# Side-chain swaps in a nanobody against a Tat pathway signal sequence protein

The target is a Tat pathway signal sequence protein from sordariomyceta.

Target sequence: MTYSPAQHLLEYEERVFQLGFYPDNTLYQGQPSPELDERWLELYRMGISRVPKETAKNFANKTVLFPHDEEKNYVIELDVFHQLHCLNMIRQALHPDYYTPHMPGADGEDELLGFHHIDHCVDTIRQSLMCSVDVSVLTWEWNEKRQQNLEKGAIVHTCRNFDKVRDWAREHAIDQWFDLWHHEVNDPLDESTWVDGYNGQ

Starting nanobody, numbered sequentially along the chain: QVQLQESGGGLVQAGGSLRLSCAASGSKFPPEDMGWYRQAPGKEREFVAAISRSGSINYADSVKGRFTISRDNAKNTVYLQMNSLKPEDTAVYYCAVRFDLFYPKPYWGQGTQVTVSS

All structures and outcomes here come from computed predictions of the interface, and no affinity has been measured.

Trial 1. The binder swap P30→K leaves predicted binding essentially unchanged. Neither proline nor lysine holds a steady contact with the target from this CDR1 position, which probably explains the indifference. The starting design remains the reference.

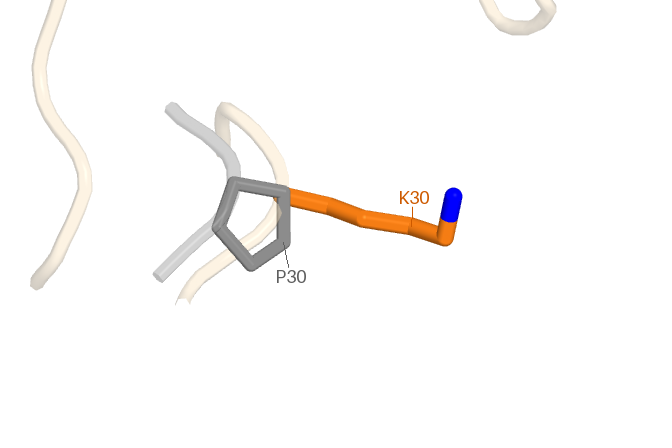
Close-up of P30→K, with the old side chain gray and the new one orange; target residues, blue in later views, are too distant to be drawn. Each close-up shows one of several predicted models, with close polar atoms joined by dashes; the description keeps to bonds found in a majority of the models.

Trial 2. K28→F + S54→K + N58→F gives a poorer predicted binder. F28 rests on target Y98 as lysine did, and K54 finds no steady partner. In CDR2, F58 lies against target H68 and Q176 but cannot make asparagine's hydrogen bond to the W177 backbone. Binder I57 also loses its backbone bond to target Q176, so weaker polar anchoring is a plausible cause.

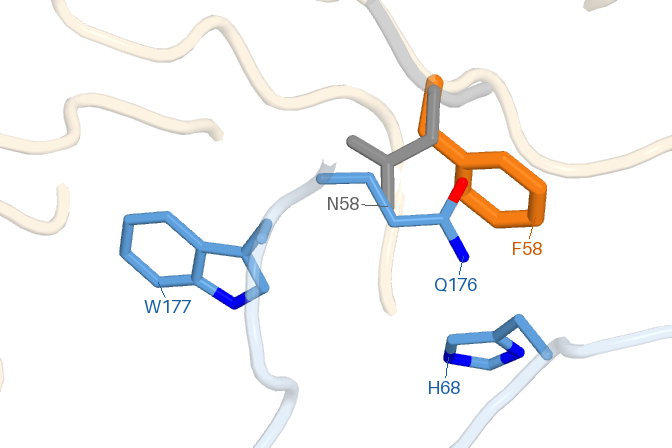
N58→F with target H68, Q176 and W177.

Trial 3. With S54→R + F99→D + P104→R, the design is predicted to bind worse. R54 gains a salt bridge to target D175, while D99, like the phenylalanine, only grazes target H102. In CDR3, R104 trades proline's contact with target L180 for one with L112. The pose shifts and binder F102 loses target R45 and G47, which may outweigh the new charge pair.

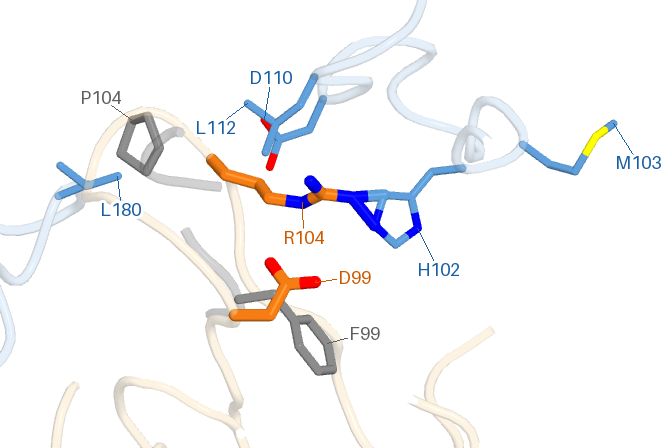
P104→R and F99→D with target H102, M103, D110, L112 and L180.

Trial 4. N58→Y + R98→T + Y107→F makes a much poorer predicted binder. Y58 still meets target Q176 but loses the bond to the W177 backbone. In CDR3, R98 lay against target W177 and hydrogen-bonded to the F178 backbone, whereas the short threonine scarcely reaches W177. F107 adds contact with target M103, apparently too little to offset two weakened holds around the tryptophan.

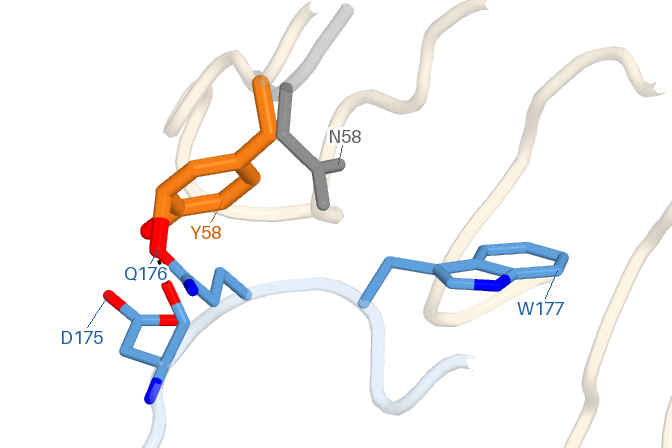
N58→Y with target D175, Q176 and W177.

Trial 5. The design carrying S27→I + R98→P + Y103→F is predicted to bind far worse. I27 has no steady partner, and P98 touches target W177 but cannot donate a hydrogen bond to F178. Binder Y103 had hydrogen-bonded to target E111 and packed against it, M103 and L112; phenylalanine, lacking the hydroxyl, keeps none of these contacts. Either CDR3 swap could account for the decline.

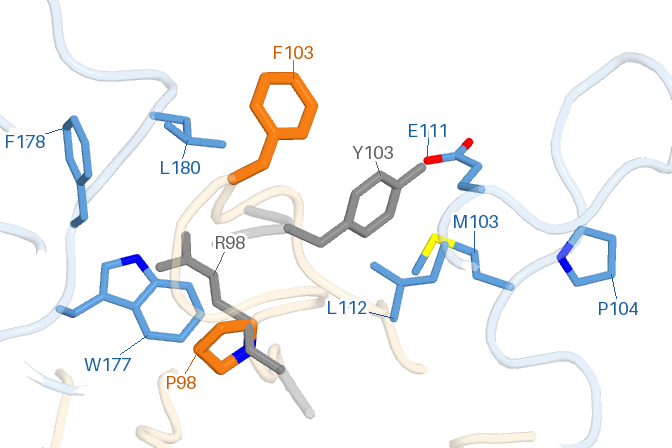
Y103→F and R98→P with target M103, P104, E111, L112, W177, F178 and L180.

Trial 6. K28→T is predicted to bind about as well as the reference. Threonine keeps the contact with target Y98, adds a hydrogen bond to its backbone and reaches Y99. These additions bring no evident gain, suggesting a tolerant position, and the swap is not retained.

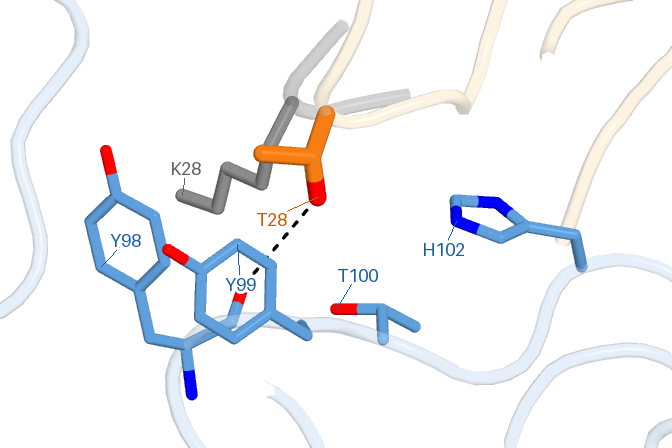
K28→T with target Y98, Y99, T100 and H102.

Trial 7. R53→K + R98→Y + P104→V yields a far poorer predicted binder, with no reliable placement on the target. In the reference, these positions form a salt bridge with target E38, hold W177 and F178, and touch L180, respectively. The new contacts cannot be interpreted, although every large decline so far has involved replacing R98.

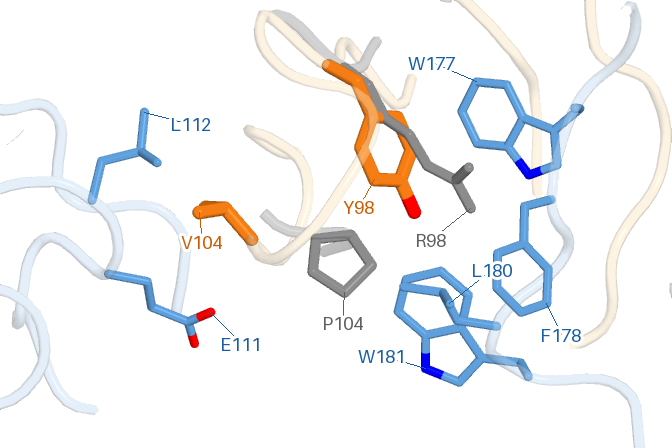
R98→Y and P104→V with target E111, L112, W177, F178, L180 and W181.

Trial 8. A96→S alone produces a poorer predicted binder. Alanine's methyl group, at the base of CDR3, sits against target W177, while the more polar serine hardly touches it. Binder Y107 gains hydrogen bonds, but the salt bridges from binder E32 and R53 to target R45 and E38 disappear. A small nonpolar group seems to seat the tryptophan better.

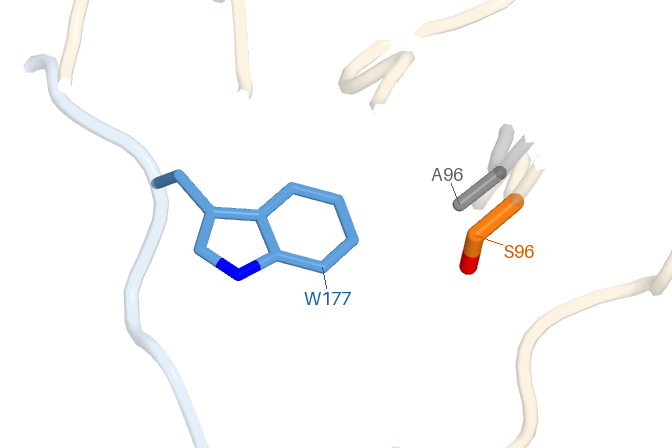
A96→S with target W177.

Trial 9. D100→N makes no appreciable difference to predicted binding. The CDR3 aspartate only brushes target Y44, H85, M89 and L112, and the similarly sized asparagine settles against L112. The charge appears dispensable in this loop, and the reference keeps D100.

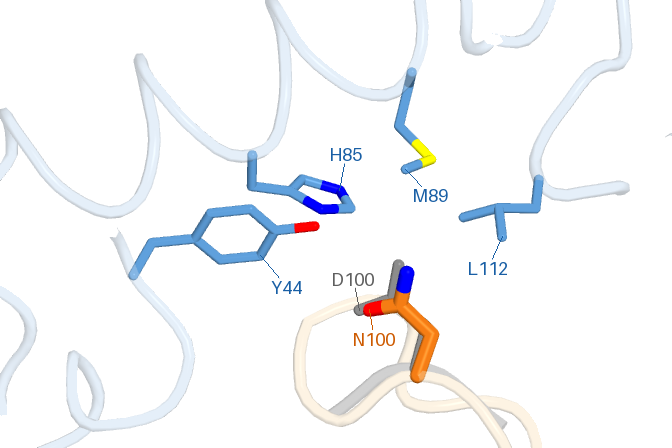
D100→N with target Y44, H85, M89 and L112.

Trial 10. K28→P + L101→P + F102→L gives a better predicted binder, which becomes the reference. P28 contacts target Y99 as well as Y98. Where L101 made only glancing contacts, proline lies against target L41, Y44 and R45. L102 keeps most of phenylalanine's pocket, including target Y44, I48, F81 and H85, and binder D100 now hydrogen-bonds to Y44. Proline's rigidity may help seat the CDR3 tip, though no swap is tested separately.

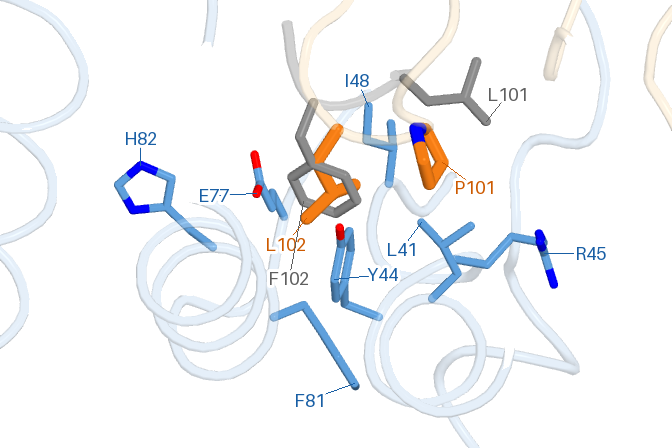
F102→L and L101→P with target L41, Y44, R45, I48, E77, F81 and H82.

Trial 11. After I57→Y + N58→T + D100→A, the design is predicted to bind worse. The two CDR2 positions lose their hydrogen bonds to the backbone of target Q176 and W177. Alanine cannot replace the bonds that D100 now makes to target Y44 and H85, and binder P101 and L102 lose contact with Y44 and F81, respectively. Both loops seem to loosen.

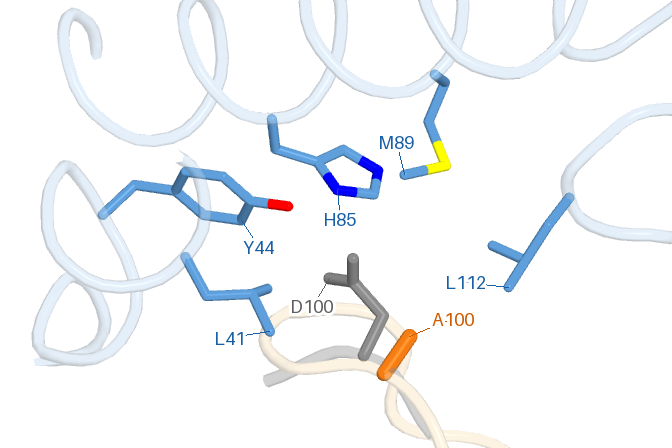
D100→A with target L41, Y44, H85, M89 and L112.

Trial 12. D33→Y is a better predicted binder and is carried forward. The CDR1 aspartate touched only target W177, whereas tyrosine covers both Q176 and W177. An aromatic ring probably suits this surface better than a carboxylate, particularly with target D175 and D179 nearby. As a lone swap, it can be credited with the gain.

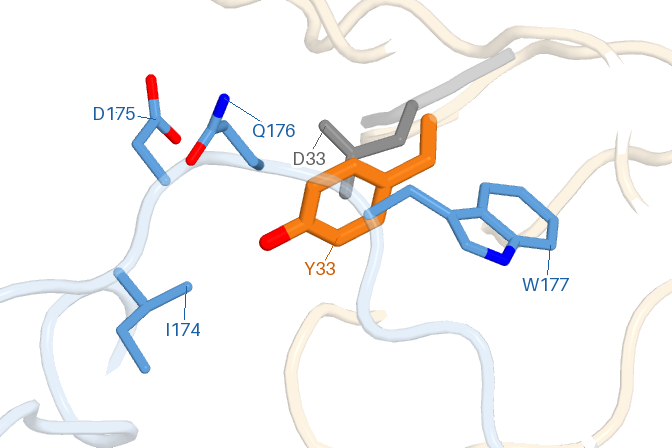
D33→Y with target I174, D175, Q176 and W177.

Trial 13. G26→S + G35→E + N58→H is predicted to bind much worse. S26, like glycine, skims target P101. E35 hydrogen-bonds to target W177, but binder Y37 loses its bonds to W177 and D179, suggesting that the added side chain disrupts an existing arrangement. H58 touches the tryptophan without asparagine's bond to its backbone, and binder Y33 loses target Q176.

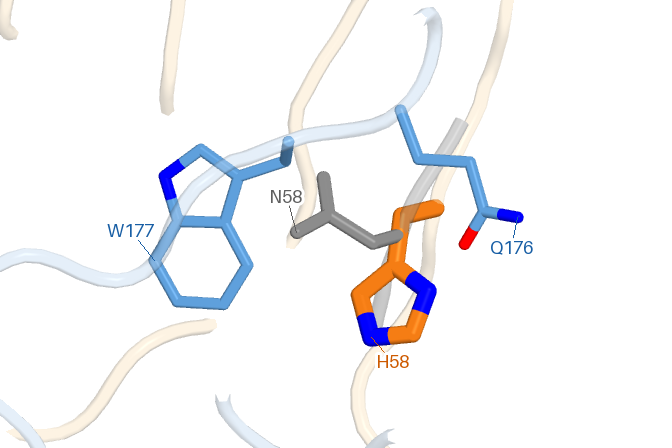
N58→H with target Q176 and W177.

Trial 14. A much poorer predicted binder results from G26→F + R53→D + S56→D. F26 gains contact with target P101, but D53 forfeits the salt bridge to target E38, and D56 loses serine's hydrogen bond to target D175. Binder S52 and S54 lose their bonds to D175 too. The new carboxylates in CDR2 are probably repelled by these acidic partners.

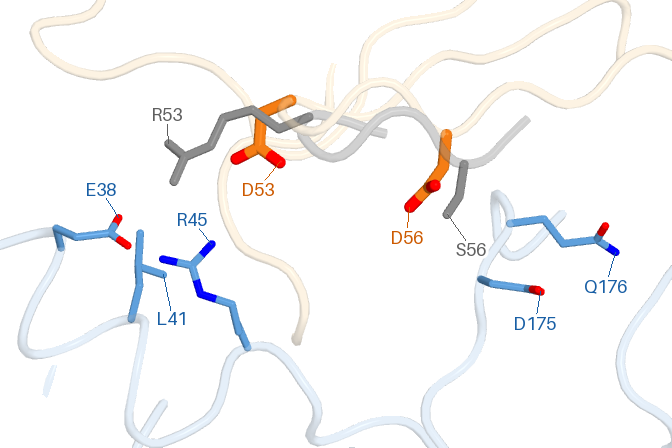
R53→D and S56→D with target E38, L41, R45, D175 and Q176.

Trial 15. S56→N is level with the reference in predicted binding. Asparagine preserves the hydrogen bond to target D175 and adds one to its backbone. Either neutral donor appears adequate, and serine stays.

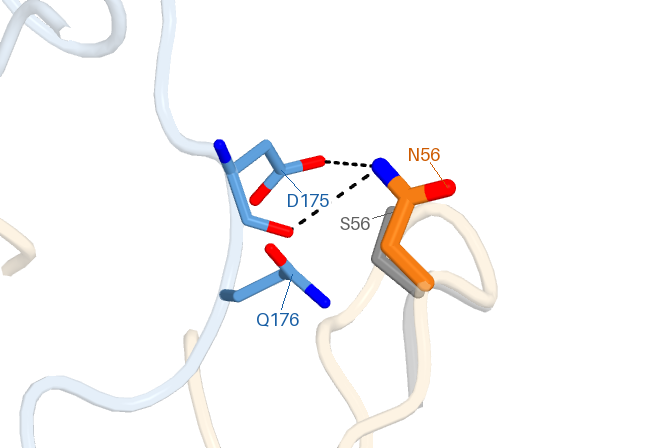
S56→N with target D175 and Q176.

Trial 16. F29→L + P104→L + K105→R is predicted to bind better and becomes the reference. L29 retains contact with target Y99 and H102 and also reaches D37. L104 extends proline's contact with target L180 to F178. R105 gives up lysine's salt bridge and backbone hydrogen bond to target D110. Improved packing by the leucines may outweigh that loss, but their contributions cannot be separated.

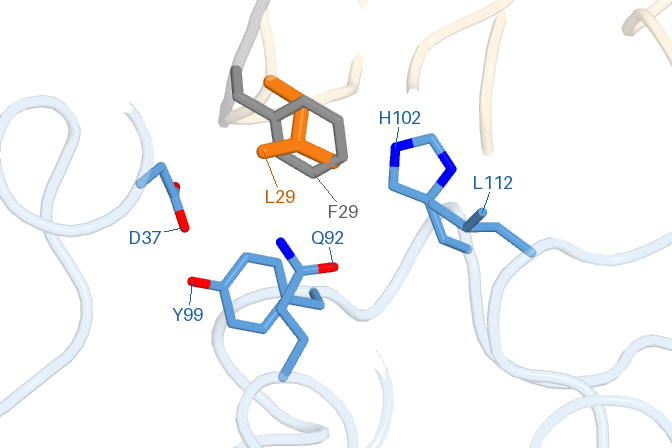
F29→L with target D37, Q92, Y99, H102 and L112.

Trial 17. G35→R + S56→N + P101→G leaves a far poorer predicted binder whose position on the target is uncertain. N56 was tolerated alone, so suspicion falls on the other swaps. Arginine may crowd target W177, which G35 only grazed, while glycine removes the proline ring that lay against target L41, Y44 and R45. Neither explanation can be checked without a dependable pose.

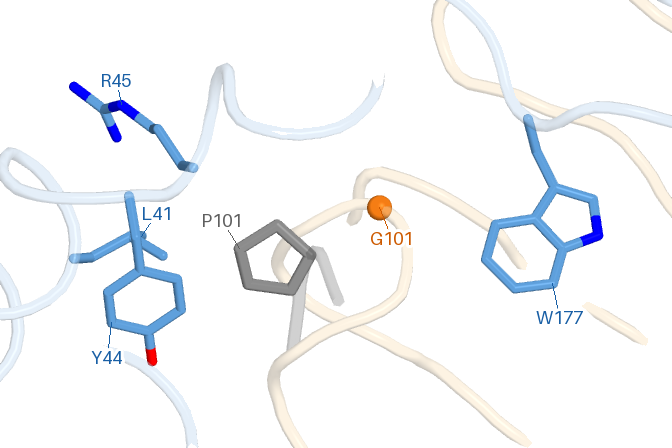
P101→G with target L41, Y44, R45 and W177.

The best design is the reference from trial 16, carrying K28→P + F29→L + D33→Y + L101→P + F102→L + P104→L + K105→R. It is predicted to bind far better than the start, with a confidently modelled interface.

Final sequence: QVQLQESGGGLVQAGGSLRLSCAASGSPLPPEYMGWYRQAPGKEREFVAAISRSGSINYADSVKGRFTISRDNAKNTVYLQMNSLKPEDTAVYYCAVRFDPLYLRPYWGQGTQVTVSS

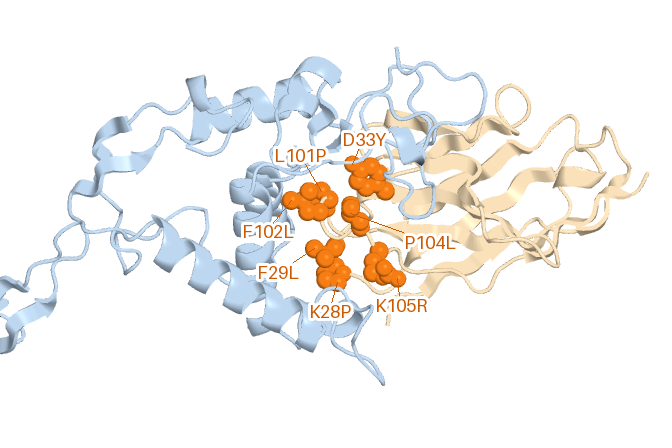
The final complex, with the target pale blue, the binder pale orange and side chains that differ from the start as orange spheres.

The predictions favor a binder that encloses target W177 and its neighboring loop residues. Single swaps support an aromatic ring at binder position 33 and a small nonpolar side chain at 96. Binder Y37, F47, P106 and W108 complete the surface against target W177 to W181. N58 and R98 appear worth keeping, since every design replacing either is predicted to bind worse, though always alongside other swaps.

At the target's helical patch around Y44, F81 and H85, the predictions favor a polar group at binder position 100, followed by proline and leucine. Binder Y103 and L104 extend the contact to target L112 and L180, while P28 and L29 cover the region of target Y99. In CDR2, R53 pairs with target E38, and neutral hydrogen-bond donors suit target D175.

The changes to avoid, on these predictions, are a polar group at binder position 96 and, on the less direct evidence of combined swaps, acids at 53 and 56, long charged side chains at 35, and loss of the Y103 hydroxyl or the P101 ring.